Interviewer: What is the target?

Designer: A HepT-like domain-containing protein from a Spirochaetaceae bacterium.

Interviewer: And the site?

Designer: Several helices and their adjoining loops, where hydrophobic side chains mingle with arginines. All structures and binding effects here are computed, not measured.

Interviewer: The target sequence is MSDSDRLRLLRAQLEDDYQFIDESARRHTDTVVRARHAQDDEMATTAVAYLVHNVYTAFEGYFLRVAKHFENSLDDAAWHKELIDRMKIAIPGIRPALITPDLVEPLDELRRFRHLFRNMYKSRLRKDRVNEVSEIASQVVQEFEQCHKTFADWIDTLLAAEDTEG

The starting 73-residue, three-helix binder is MSGLTPEQTIERFARFLDRELTKMFAGEAVTPEAKAEFNELLAEFKAARAELARRDGEPASDEELAEFSEWFD

Predicted complex (target, then binder):
């Protein structure tokens, strides 16, 4: 596969990844709305927590795709935290930053929550803590829309330049 | 763990939660049977997540678990 073909494939894959983030975010929002009406706080809180976990999983898929295309393979167990930090860094001659620095801490909060959720050692999540991370998830999705558009537009300029050179 | 994979166990719990939230949003009361099922499926979900963590190399350290304790009642 040529470099141009790989870049075209990446562009399509990132659009699909973004749509998955958007779909996960809509499911999260719908669950939050239904949770406000719930008579059982434990079930509702658990459902919201699961959807927050899914939202971050969708972001991680996007970030992994970017990292694998433009950077060396991620090989060690610490890559989950490093992945977010890499996305805020422009790599000269290779790619711009994907996210703004202000998104790093909110995304790291979602990453830490997903790690906790995957390693649950107790049964009952605190409603107030889940609500906090739920709001972070909503805000991050809202802010990431522009990040995706900007990064996708940059890829499009590279593809347009390839066509002009050929 | 009724012969389901960890992934299938997690998906079963997710579908159960979605169904129960839909019922509650429609104004239906949570039955004692649904609450008992929730508790059972939650226990299976935790076991499935622990198995995935061991299998996939993502277990939390003791230090991380201590930091996360504030997330639980």
């Amino acid at each position: 596969m040529s470099d141009s073909d790989r870049l075209r494939l990446l562009r399509a894959q990132l659009e699909d990844d973004y749509q998955f983030i958007d779909e996960s975010a809509r499911r999260h929002t719908d669950t939050v709305v239904r949770a406000r009406h719930a008579q059982d706080d434990e079930m509702a809180t658990t459902a919201v927590a699961y959807l927050v976990h899914n939202v971050y999983t969708a972001f991680e898929g996007y970030f992994l795709r970017v990292a694998k295309h433009f950077e060396n393979s991620l090989d060690d167990a610490a890559w989950h935290k490093e992945l977010i930090d890499r996305m805020k860094i422009a790599i000269p001659g290779i790619r711009p930053a994907l996210i703004t620095p202000d998104l790093v801490e909110p995304l790291d909060e979602l990453r830490r929550f997903r790690h906790l959720f995957r390693n649950m050692y107790k049964s009952r999540l605190r409603k107030d803590r889940v609500n906090e991370v739920s709001e972070i998830a909503s805000q991050v999705v809202q802010e990431f829309e522009q990040c995706h558009k900007t990064f996708a537009d940059w890829i499009d300029t590279l593809l347009a330049a390839e066509d002009t050179e050929g | 763990m009724s012969g389901l994979t960890p992934e299938q166990t997690i998906e079963r719990f997710a579908r159960f939660l979605d169904r129960e939230l839909t019922k509650m949003f429609a104004g239906e009361a949570v039955t004692p049977e649904a609450k008992a099922e929730f508790n059972e499926l939650l226990a299976e979900f935790k076991a499935a997540r622990a198995e995935l963590a061991r299998r996939d190399g993502e277990p939390a350290s003791d230090e991380e678990l201590a930091e996360f304790s504030e997330w639980f009642d």

Does L21Y+K35Y+F38L show enhanced affinity over that start?

Designer: No, predicted affinity is greatly diminished. Originally, binder Leu21 rests against target Ala44 and Ala47, Lys35 pairs with target Asp40 and Glu42, and Phe38 covers target Met43. Tyrosine may crowd the alanines, but the variant cannot be placed reliably, so its contacts are unknown.

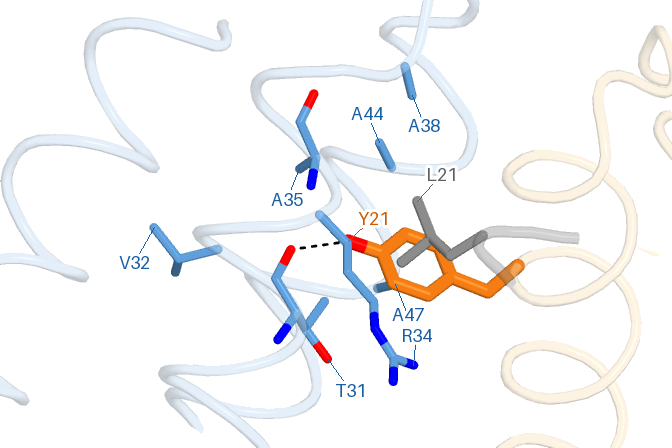
L21Y near target Arg34, Ala44 and Ala47, with the old side chain gray, the new orange and the target blue. Only one of the repeated predictions is pictured each time, with dashes for its possible hydrogen bonds; some don't hold up in repeat predictions, and the text doesn't count them.

Interviewer: Would L17I+E20Y+F38I bind any differently?

Designer: Yes, far more weakly in the model. The binder's new tyrosine still meets target Met43, but both isoleucines lose target Thr46, and binder Leu21 leaves the alanines. Beta-branched side chains may fit this helical face poorly.

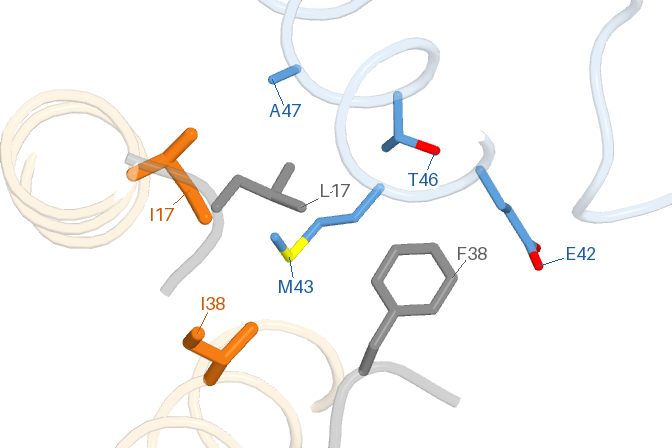
L17I and F38I beside target Met43, Thr46 and Ala47.

Interviewer: Does F25L+E64V+E70K hurt or help?

Designer: It is predicted to hurt badly. Binder position 25 loses target His37, valine cannot keep the hydrogen bond to target His115, and lysine forfeits the salt bridge to target Arg129, probably adding repulsion.

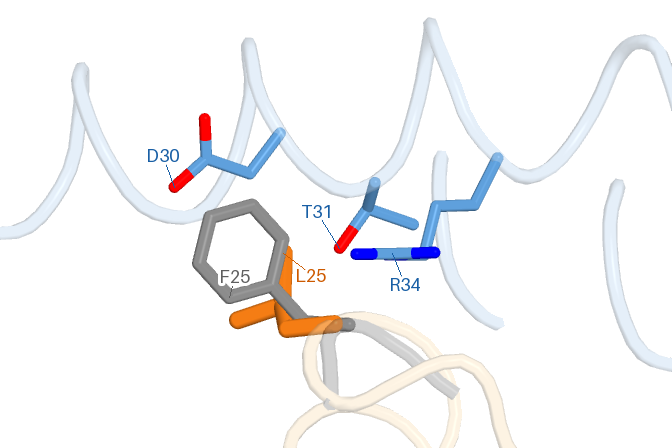
F25L near target Asp30, Thr31 and Arg34, with the old binder overlaid on the new pose.

Interviewer: What would you expect from T22D+E64Q+D73E?

Designer: Stronger binding, making this the running best. Binder Asp22 turns a hydrogen bond with target Arg34 into a salt bridge, and Gln64 keeps the bond to target His115. The binder's longer Glu73 adds a salt bridge to target Arg124 and touches Arg126. Matching acids to arginines plausibly helps, though no substitution is isolated.

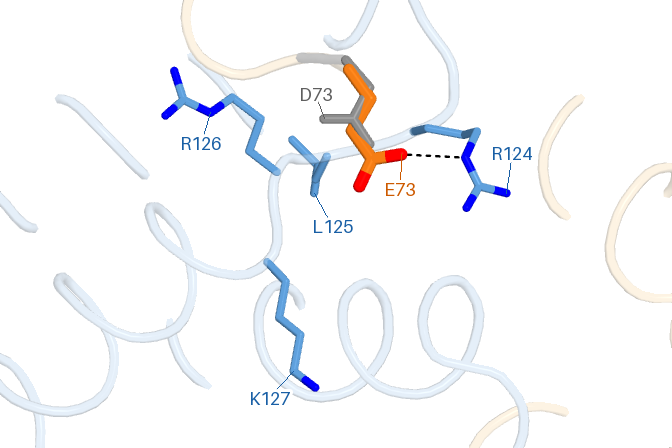
D73E beside target Arg124 and Arg126.

Interviewer: With those carried forward, is E58D+F68Y+E73N better or worse?

Designer: Worse, by prediction. Binder Asp58 and Tyr68 hydrogen-bond to target His115, while Gln64 stops doing so. Neutral Asn73 keeps its backbone bond to target Arg124 but loses the salt bridge, a possible cost.

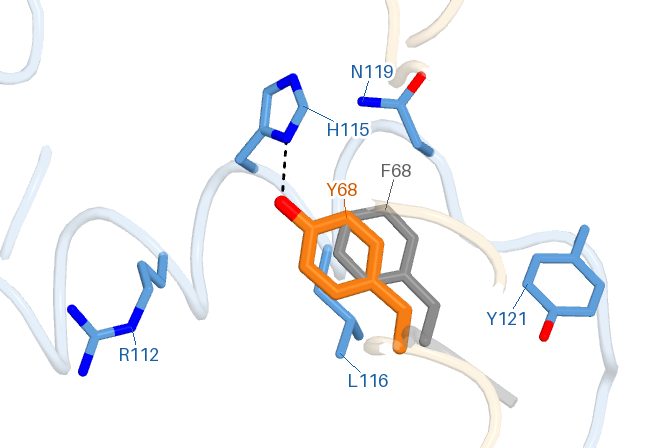
F68Y beside target His115 and Leu116.

Interviewer: True or false: D18L+F72W+E73R would cost some binding.

Designer: True, predicted binding falls. In the binder's first helix, Leu18 gives up the salt bridge to target Arg34. At its tail, Phe72 lay along target Met120 to Leu125, whereas tryptophan keeps only Leu125, and Arg73 cannot pair with target Arg124.

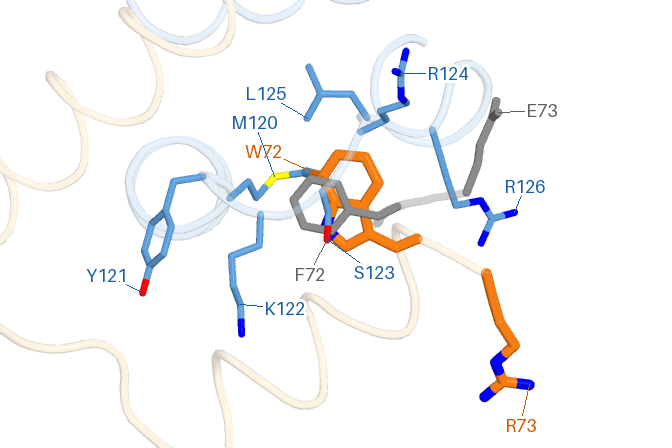
F72W and E73R along the target loop from Met120 to Arg126.

Interviewer: Does L17M+F38Y+K46H show enhanced affinity over the running best?

Designer: No, computed affinity is diminished. Binder Met17 adds contact with target Met43, His46 preserves lysine's contacts, and Tyr38 hydrogen-bonds to target Thr46 instead of packing against it. Binder Leu21 and Met24 each lose a partner, so neighboring packing may suffer.

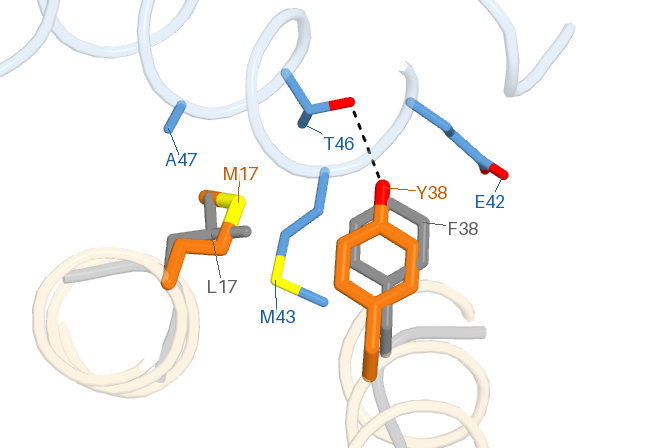
F38Y and L17M near target Met43, Thr46 and Ala47.

Interviewer: Would K46R+E70N+F72W bind any differently?

Designer: Yes, more weakly, the model suggests. Binder Trp72 keeps its loop contacts this time and adds target Leu116. However, binder Arg46 drops the hydrogen bond to target Ser123, and Asn70 the salt bridge to target Arg129. The extra packing apparently does not compensate.

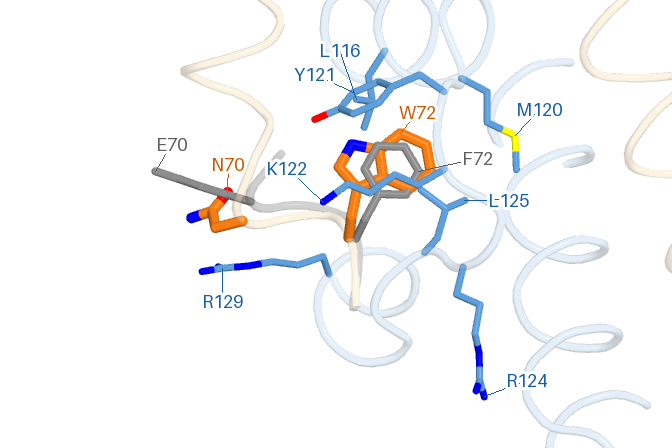
F72W and E70N near target Leu116, Leu125 and Arg129.

Interviewer: Does A29S+E58S+A60Y hurt or help?

Designer: It hurts predicted binding greatly. Binder position 29 still just grazes target Gln39, but Ser58 loses target His80. Binder Tyr60 meets target His115, abandoning alanine's packing and backbone bond with Asn119. That loop may need a small residue to sit close.

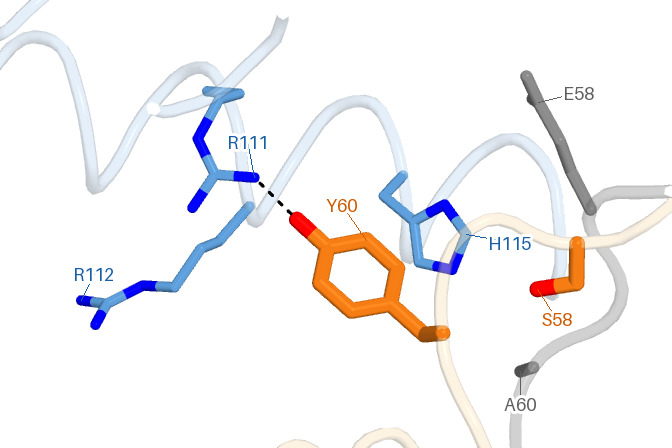
A60Y and E58S near target Arg112 and His115, with the old binder overlaid on the new pose.

Interviewer: What should A34L+R49N+E58R do to binding?

Designer: Probably weaken it sharply. Binder Leu34 gains target Met43, but Asn49 trades arginine's hydrogen bond to target His53 for one to the Arg118 backbone, and Arg58 scarcely reaches target His80. Binder Leu17 also slips off target Thr46 and Ala47, suggesting wider disruption.

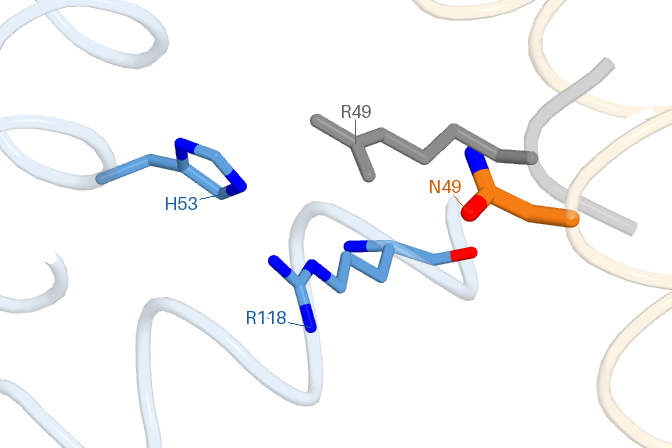
R49N beside target His53 and Arg118.

Interviewer: Is F25L+A34E+K46N better or worse than the running best?

Designer: Far worse, as modelled. Binder Leu25 loses the ring's contact with target Arg34, and Asn46 moves from target Met120 and Ser123 to Tyr121. Binder Glu34 hardly engages the target. The two shortened side chains may fill their sites less well.

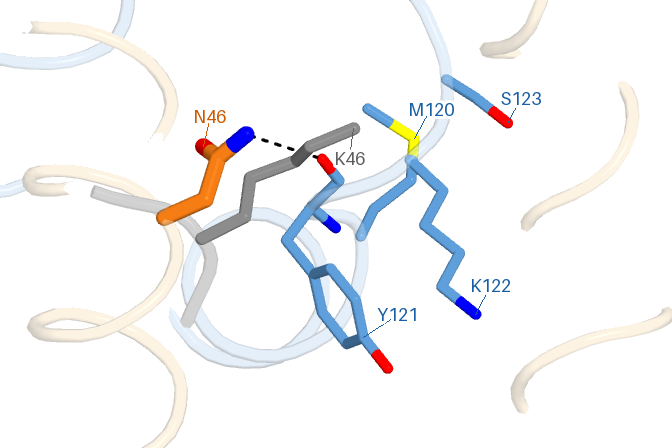
K46N beside target Met120, Tyr121 and Ser123.

Interviewer: True or false: I10L+G27D+K46R would cost some binding.

Designer: True, the predicted loss is large, and the binder shifts. Its position 10 moves from target Tyr50 to Arg118, and Arg46 bonds to the backbone of target Met120 and Ser123. Binder Asp27 pairs with target Arg34 while Asp18 loses it, so the new salt bridge only replaces an old one.

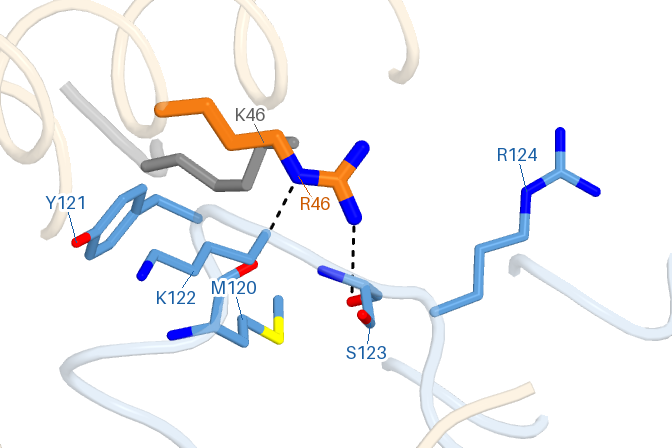
K46R along the target loop from Met120 to Arg124.

Interviewer: Does F45M+W71F+E73R show enhanced affinity?

Designer: No, it is much diminished in the prediction. Binder Met45 retains target Phe117, and Phe71 retains tryptophan's packing partners but loses the backbone bond to target Arg126. Binder Arg73 again sacrifices the salt bridge. A smaller ring and a positive charge among arginines could both weaken the tail's hold.

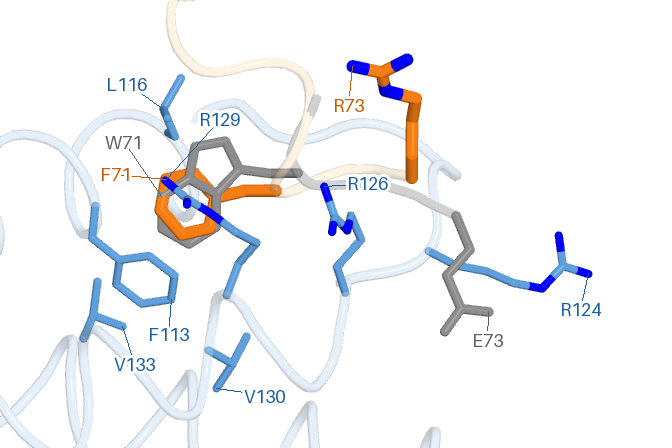
W71F and E73R near target Phe113, Leu116, Arg124 and Arg126.

Interviewer: Would A53L+L65H+S69D bind any differently?

Designer: Yes, predicted binding is weaker. Binder Leu53 packs against target Asn119, His65 keeps target Tyr121, and Asp69 gains a salt bridge to target Lys122. Binder Arg49 loses its bond to target His53, but the contacts offer no clear explanation.

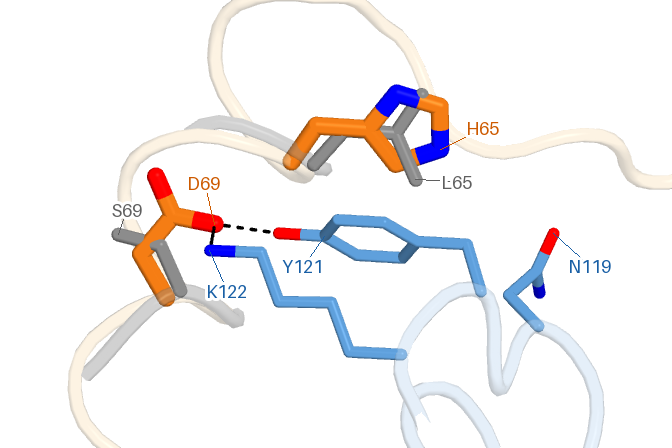
L65H and S69D beside target Tyr121 and Lys122.

Interviewer: Does I10V+R49T+E70S hurt or help?

Designer: Neither; predicted binding is about equal, so the running best stands. Binder Val10 keeps target Tyr50, and Ser70 replaces the salt bridge to target Arg129 with hydrogen bonds. Binder Thr49 loses target His53 but removes a positive charge beside target Arg118. Gains and losses may cancel.

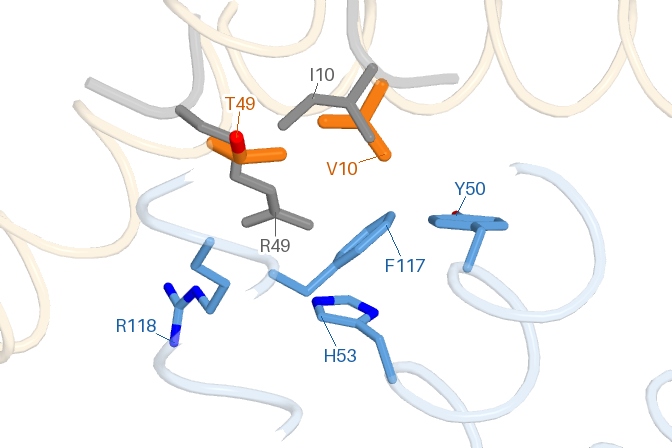
R49T and I10V near target Tyr50, His53 and Arg118.

Interviewer: What would you expect from R49M+E58D+F68Y?

Designer: Stronger binding, so these substitutions are kept. Binder Met49 packs against target Tyr50, His53, Phe117 and Arg118 without arginine's like charge, and binder Asp56 now pairs with that Arg118. Binder Asp58 and Tyr68 hydrogen-bond to target His115. They also appeared in the weaker round with E73N, so methionine and the retained Glu73 may both matter.

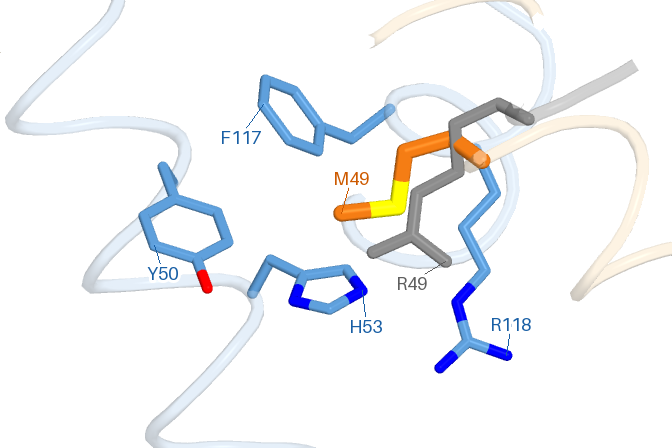
R49M among target Tyr50, His53, Phe117 and Arg118.

Interviewer: Which design is best overall?

Designer: That one, T22D+R49M+E58D+E64Q+F68Y+D73E, with a confidently modelled interface and far better predicted binding than the start: MSGLTPEQTIERFARFLDRELDKMFAGEAVTPEAKAEFNELLAEFKAAMAELARRDGDPASDEQLAEYSEWFE

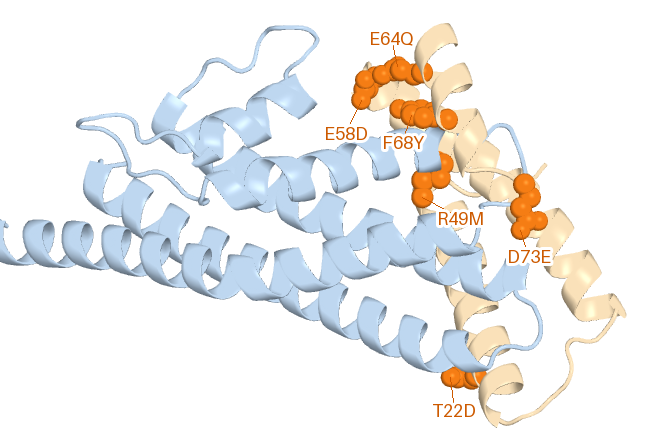
The final complex, target pale blue and binder pale orange, with changed side chains as orange spheres.

Interviewer: What does this target want from a binder?

Designer: The predictions favor binder Leu17, Leu21 and Phe38 against the target helix bearing Met43, Thr46 and Ala47, with Phe25 against target Arg34. They favor a flexible, nonpolar Met49 beside target Tyr50 and Phe117, and Trp71 and Phe72 over target Phe113, Leu116 and the following loop. Binder position 60 seems best small, with Asp58 and Tyr68 hydrogen-bonding to target His115.

Acids suit the target's arginines: binder positions 18 and 22 for Arg34, 56 for Arg118, 73 for Arg124, and 70 for Arg129, though serine there appears tolerable. The predictions discourage positive charges at binder positions 70 and 73, reshaping its hydrophobic anchors, and adding contacts at the expense of existing ones. Because substitutions came in groups, each preference remains an inference.